# Shaping a minibinder against a Xanthomonadaceae head decoration protein

A lysine just after the first residue of the target is the most distinctive feature of this site, a positive charge beside a patch of leucines, a tyrosine and small polar side chains. The target is a head decoration protein from Xanthomonadaceae, or possibly one domain of it, and the binder is a helical miniprotein of 69 residues.

Target sequence: MKSTPITATAFKTGNSPFLRGGSATFSNLSASAATLQGSDTEAGTYTTLATLPATSQTEVQNLPQWIKLSAAGTVYALAG

Starting binder: SSAEREAEKKVKKAIKKLEKSDDEDAREMAKHVKKAFDEILAAAGGMSEKELMRQLRFLYNTAMDFLNN

Structure prediction before any mutation:
Amino acid sequence: MKSTPITATAFKTGNSPFLRGGSATFSNLSASAATLQGSDTEAGTYTTLATLPATSQTEVQNLPQWIKLSAAGTVYALAG
Amino acid sequence: SSAEREAEKKVKKAIKKLEKSDDEDAREMAKHVKKAFDEILAAAGGMSEKELMRQLRFLYNTAMDFLNN
């Protein structure tokens, strides 16, 4: 397992070894910026955690229990 | 430019290597890199050569990191 894909569907951070530590590096492979959102609950209000610039990696700390993208994209959490 | 074409060829080859890998994670990553590559090429007319080269190198390095890990 080398990565965890992040999509517009909410994902529980505790389900991934890359995310359960409360921080991760996100690689945005798309030519467009992506917006990472989070919530303490699955059905709760999602707020912006970070903007992930195009074709770059961004470290995000203090991840809540649930994360998603604001729209479909090509983002994954990296090992390490 | 010649450098851009060479970088495009390198990304294409890396994608093919990922697609043929015995590692399921590498084959899944090939799908992501290929999608990103197509998006970069579609947007190429609207970006500078420096930015295009940066993006192509990013994809190449991402693919090679998966192949080498």

Every structure and every change in binding below is computed, not measured. Each mutant is built on and compared with the best design so far, which I call the baseline.

## Helix 3 and the loop facing target Lys2

The first mutation is p.Phe58Asn, in binder helix 3, where the phenylalanine lies against target Leu29, Thr55, Ser56 and Gln57. Once it is introduced, the predicted interaction weakens. The mutant cannot be placed on the target with confidence, perhaps because a small amide cannot cover the surface that the ring does. Phe58 stays.

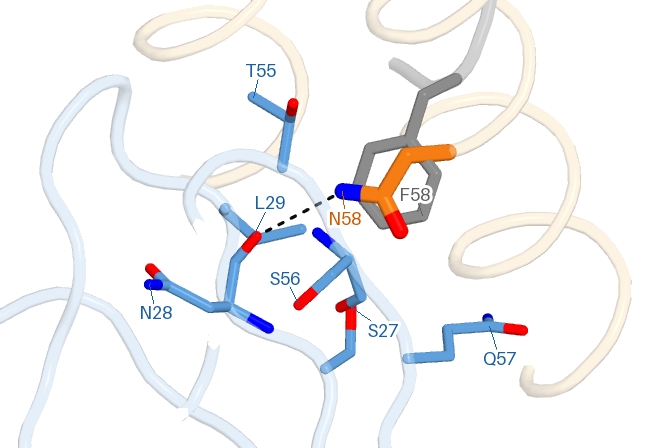
The p.Phe58Asn mutation by target Leu29 and Thr55 to Gln57, with the old side chain gray, the new one orange and target residues blue. Dashes in these pictures mark polar contacts in a single prediction; the text counts only contacts that most of the models share.

Binder Asp23 sits in a loop and forms a salt bridge with target Lys2. With p.Asp23Glu present, the modelled hold on the target tightens a great deal. The glutamate keeps the bridge, and binder Thr62 picks up a contact with target Leu78. The extra methylene may let the charges pair while the helices settle more comfortably. This becomes the baseline.

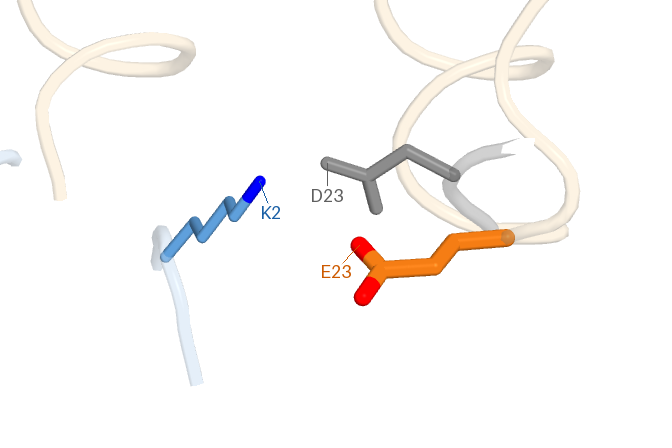
The p.Asp23Glu mutation beside target Lys2.

## Helices 1 and 2, and the patch around target Tyr76

Next is p.Met29Tyr in helix 2, where the binder's methionine rests on target Tyr76. Binding drops, per the model. The new tyrosine hydrogen-bonds to target Ser27 and touches Leu29 and Tyr76, and binder Val33 reaches Leu29. However, binder Phe58 loses Ser27, and Thr62 loses both Leu29 and Leu78. The rigid ring seems to gain its contacts at the expense of helix 3, so Met29 is kept.

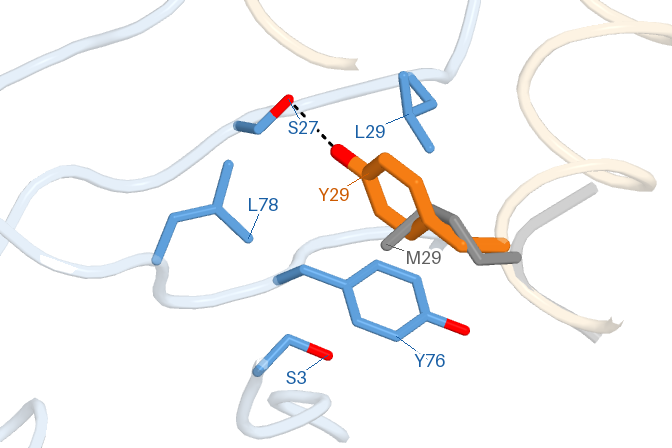
The p.Met29Tyr mutation among target Ser27, Leu29, Tyr76 and Leu78.

The mutation p.Lys9Arg falls in helix 1, on a binder lysine with no steady target contact. As a result of it, predicted affinity decreases sharply, and the model no longer settles on a reliable complex. The contacts do not explain this, and the baseline keeps Lys9.

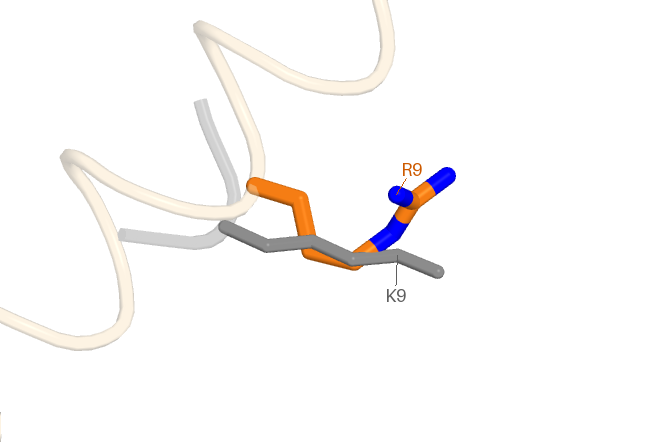
The p.Lys9Arg mutation, with no target residue near enough to draw.

Binder His32 leans on target Thr74 and Tyr76 and hydrogen-bonds to the latter. Compared with the baseline, the binder carrying p.His32Gly shows a loss of predicted affinity. Glycine only grazes this patch. Binder Ala36 and Leu59 reach target Leu29, and Glu39 bonds to the backbone of target Ala31, but the binder's Arg54 loses its bond to Ser56 and its Thr62 leaves Leu78. Removing the side chain probably costs a useful anchor, and glycine also tends to destabilize helices. His32 stays.

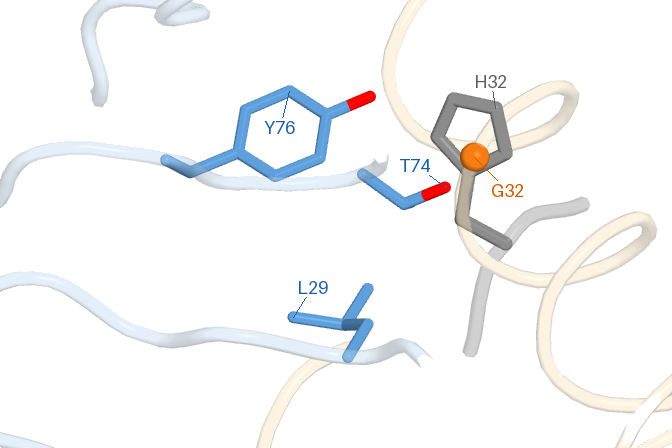
The p.His32Gly mutation opposite target Leu29, Thr74 and Tyr76.

## Around target Leu78 and Thr55

In helix 3, binder Asp65 touches target Leu78 and the terminal Gly80. Modelling suggests that, upon p.Asp65Ala, the binder gains affinity. Alanine keeps only the Leu78 contact, while binder Glu23 loses its salt bridge and Thr62 its contact with target Leu29. The gain may come from taking a charge away from a hydrophobic neighbor and putting in a small residue that favors helices. Ala65 joins Glu23 in the baseline.

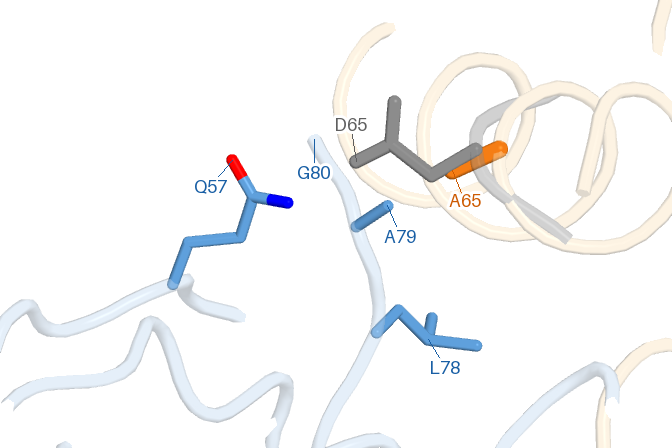
The p.Asp65Ala mutation near target Gln57 and Leu78 to Gly80.

That alanine, resting against target Leu78, is then changed by p.Ala65Val. Once valine is in place, the computed interaction weakens greatly. It still touches Leu78, so the contacts offer no explanation. My guess is that a beta-branched side chain suits the helix poorly or crowds a tight spot. Ala65 is retained.

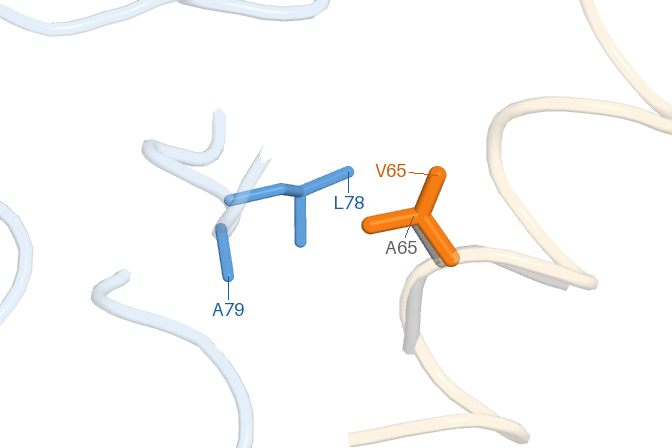
The p.Ala65Val mutation next to target Leu78 and Ala79.

Binder Ile40, in helix 2, just brushes target Thr55. With p.Ile40Glu present, the predicted hold loosens. The glutamate is equally marginal at the interface, and the salt bridge from binder Glu23 to target Lys2 reappears. Neither accounts for the loss, though isoleucine may help pack the binder's own helices. It stays.

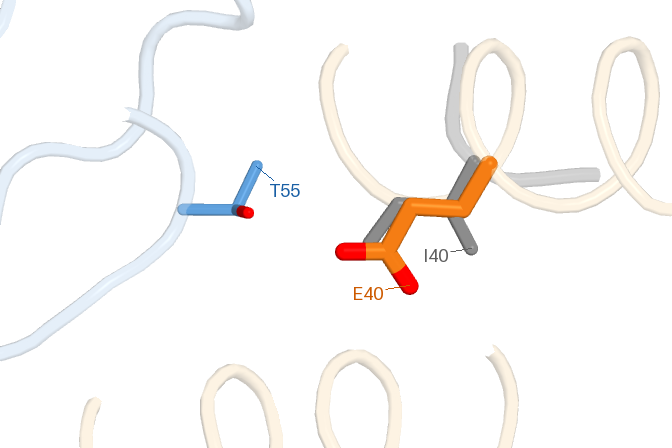
The p.Ile40Glu mutation near target Thr55.

Now take p.Phe58Met, where the baseline's ring spans target Ser27 to Leu29 and Thr55 to Gln57. Binding falls steeply in the model. Methionine keeps Leu29 and Thr55 to Gln57 but misses Ser27 and Asn28. Binder Thr62 picks up Ser27 and Leu29, while Arg54 loses its bond to target Ser56. Hydrophobicity alone appears insufficient without the broad, flat ring, so Phe58 remains.

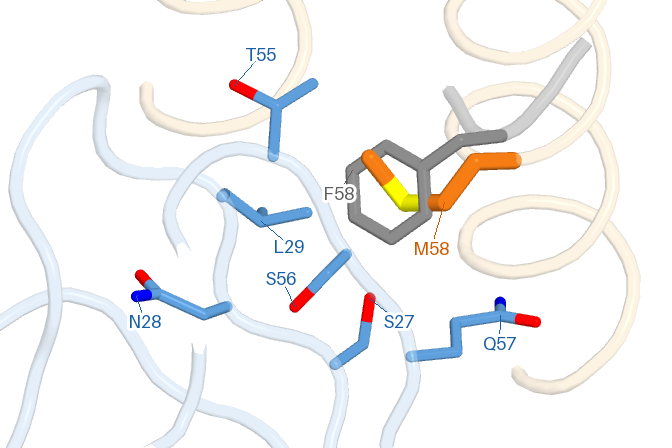
The p.Phe58Met mutation against target Ser27 to Leu29 and Thr55 to Gln57.

## The target's N terminus and Tyr76

In the current baseline, binder Glu23 only skims target Lys2. As a result of p.Glu23Asn, computed affinity decreases by a wide margin. The asparagine makes no lasting target contact. A negative charge near the lysine may matter even without a steady salt bridge, and Glu23 is kept.

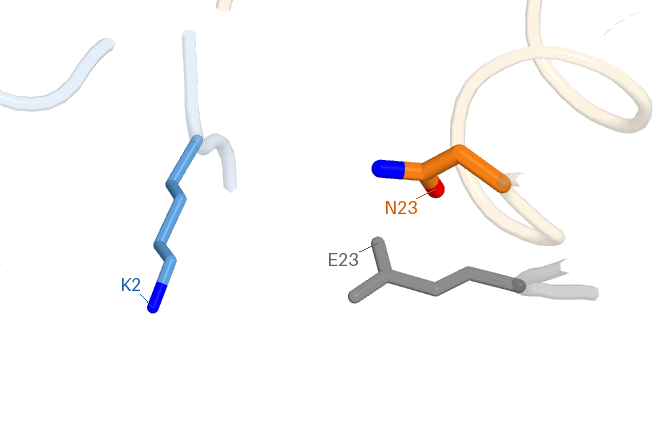
The p.Glu23Asn mutation near target Lys2.

Binder Asp25, early in helix 2, also makes only glancing contact with target Lys2. Relative to the baseline, the binder carrying p.Asp25Glu shows a gain in predicted affinity. The glutamate lies along Lys2 and hydrogen-bonds to the backbone of Lys2 and Ser3, as well as to the Ser3 side chain. Binder Asn69 also gains a bond to the backbone of target Leu78. The added length probably brings the carboxylate within reach of these donors. Glu25 enters the baseline.

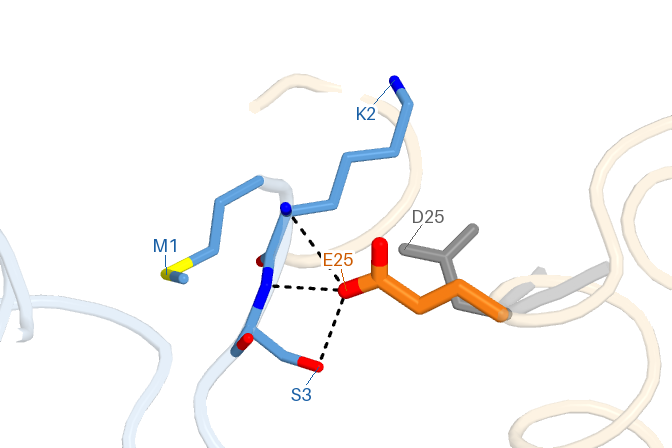
The p.Asp25Glu mutation beside target Met1, Lys2 and Ser3.

With p.His32Asn, the residue replaced is the binder histidine that touches target Thr74 and both touches and hydrogen-bonds to Tyr76. Modelling suggests that the binder retains about the same affinity. Asparagine keeps the Thr74 contact and the hydrogen bond, though it no longer lies against Tyr76. Taken with the glycine mutant, this suggests that those retained interactions matter more than the ring. With no clear gain, His32 stays.

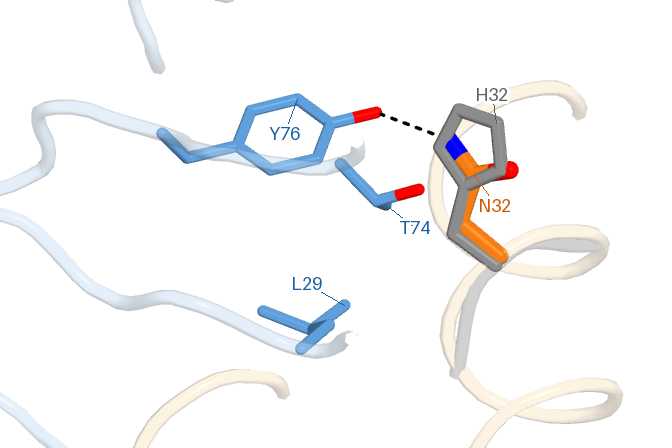
The p.His32Asn mutation opposite target Leu29, Thr74 and Tyr76.

The mutation p.Glu23Asp restores the starting residue where the binder's glutamate lightly touches target Lys2. Once it is introduced, the modelled interaction weakens. Aspartate makes similarly faint contact, and binder Glu25 stops lying along the lysine. Together with the asparagine mutant, this suggests that both length and charge count at position 23. The glutamate is retained.

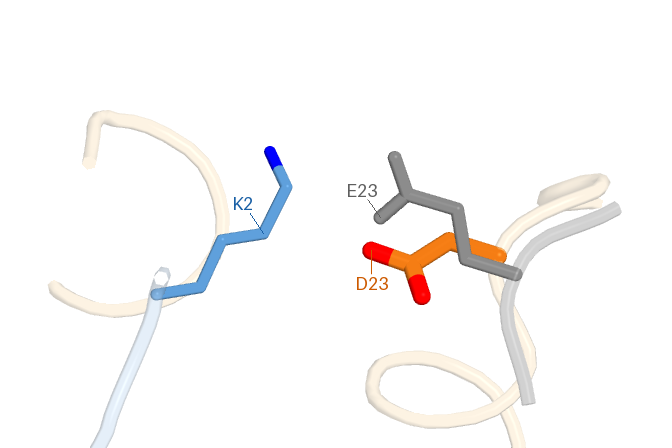
The p.Glu23Asp mutation near target Lys2.

Binder Glu25 lies along target Lys2 and hydrogen-bonds to it and to Ser3. With p.Glu25Asn present, the predicted hold loosens. Asparagine finds no steady partner, and the bond from binder Asn69 to the backbone of target Leu78 disappears. Like aspartate, it is probably too short, and it also lacks the charge. Glu25 stays.

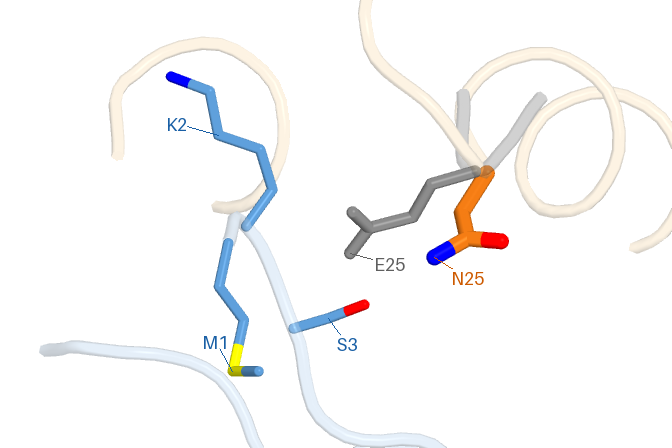
The p.Glu25Asn mutation beside target Met1, Lys2 and Ser3.

## The target's Thr55 strand and the binder's tail

Next comes p.Arg54Met, at a binder arginine in helix 3 that hydrogen-bonds to the backbone of target Thr55 and to Ser56. Binding drops heavily, per the model. Methionine has no stable target contact, and binder Ala36 and Leu59 both come away from target Leu29. It has length but cannot donate those hydrogen bonds, which likely steady this end of the interface. Arg54 is kept.

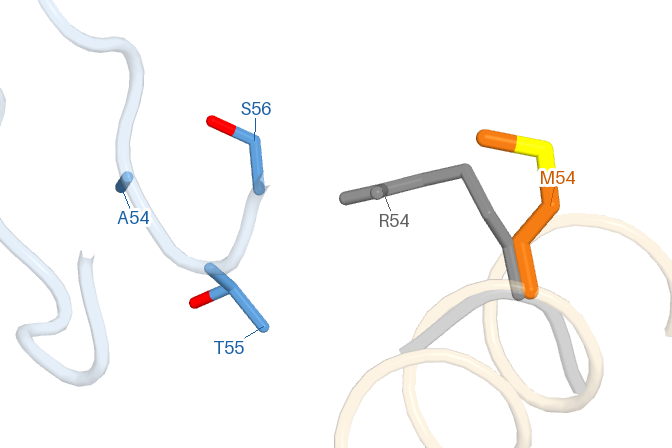
The p.Arg54Met mutation by target Ala54, Thr55 and Ser56.

The mutation p.Phe58Gln replaces the binder ring covering target Ser27 to Leu29 and Thr55 to Gln57. As a result, predicted affinity decreases greatly, and no dependable binding arrangement emerges. As with asparagine, a flexible polar side chain seems a poor substitute for an aromatic face. Phe58 stays.

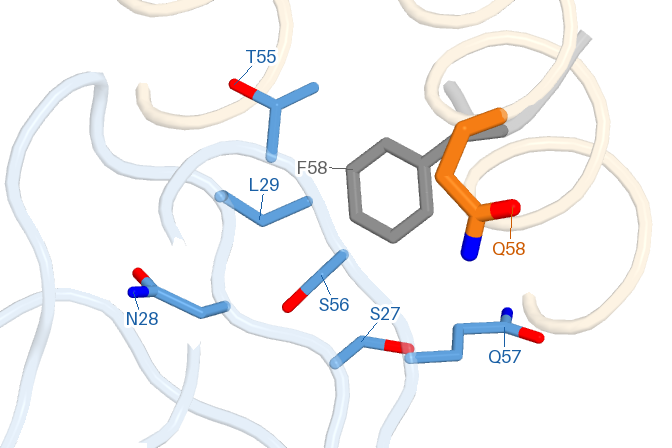
The p.Phe58Gln mutation against target Ser27 to Leu29 and Thr55 to Gln57.

The same ring, with the same contacts, undergoes p.Phe58Met again, now with Glu25 in the binder. Compared with the baseline, this mutant shows a large loss of predicted affinity. Methionine again misses target Ser27 and Asn28, although its backbone bonds to Gln57. Binder Thr62 bonds to Ser27 and Glu23 regains its salt bridge, but Glu25 loses its backbone bonds to target Lys2 and Ser3 and its packing along the lysine. The ring may help set the position of the whole binder, and it is retained.

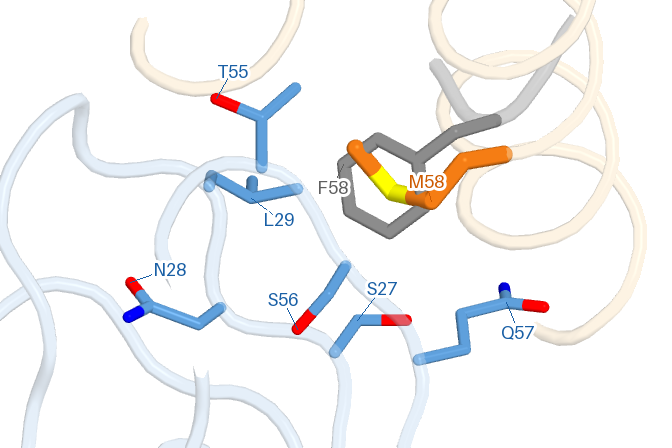
The p.Phe58Met mutation in the Glu25 background, by target Ser27 to Leu29 and Thr55 to Gln57.

The binder's terminal Asn69 hydrogen-bonds to target Lys2 and to the backbone of Leu78, and nestles against Lys2 and Phe18. Modelling suggests that, upon p.Asn69Leu, the binder loses much affinity. Leucine keeps only a nonpolar contact with Lys2. Binder Glu23 regains its salt bridge, but Ala36 and Leu59 leave target Leu29. The amide probably fastens the tail to the target's backbone in a way leucine cannot, so Asn69 stays.

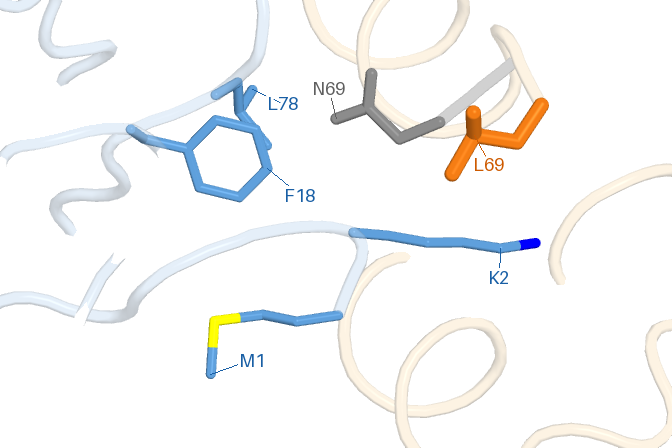
The p.Asn69Leu mutation among target Met1, Lys2, Phe18 and Leu78.

## The interface as a whole

The best design carries p.Asp23Glu + p.Asp25Glu + p.Asp65Ala. It is predicted to bind far better than the starting binder, with a confidently modelled interface.

Final binder: SSAEREAEKKVKKAIKKLEKSDEEEAREMAKHVKKAFDEILAAAGGMSEKELMRQLRFLYNTAMAFLNN

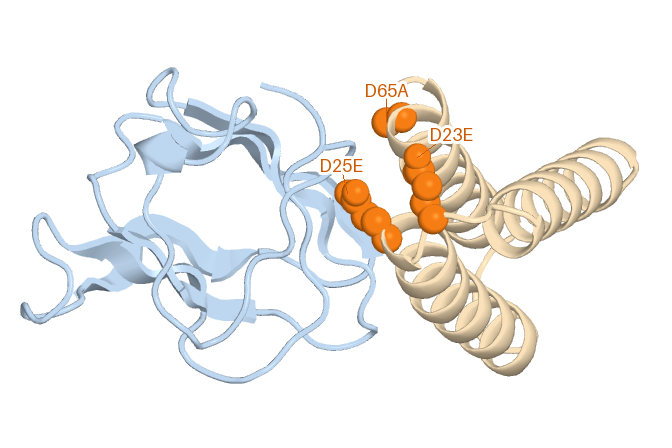
The final complex, with the target pale blue, the binder pale orange and the side chains that differ from the start as orange spheres.

The predictions favor an aromatic ring at binder position 58, spread over target Ser27 to Leu29 and Thr55 to Gln57, with Arg54 donating hydrogen bonds alongside. Near target Lys2 and Ser3, they favor long acidic side chains at binder positions 23 and 25, and the amide of Asn69. Opposite target Tyr76, they prefer a flexible methionine at 29 and a hydrogen-bonding histidine or asparagine at 32. Beside target Leu78, position 65 does best with a small, uncharged alanine. Binder Ala36, Gln55, Leu59, Thr62 and Phe66 complete the packing, though their preferences are untested.

The models argue against shortening the glutamates, losing the ring at 58, and putting hydrophobic residues at 54 or 69. They also disfavor tyrosine at 29, glycine at 32, valine at 65, glutamate at 40 and arginine at 9, the last two despite little or no contact with the target.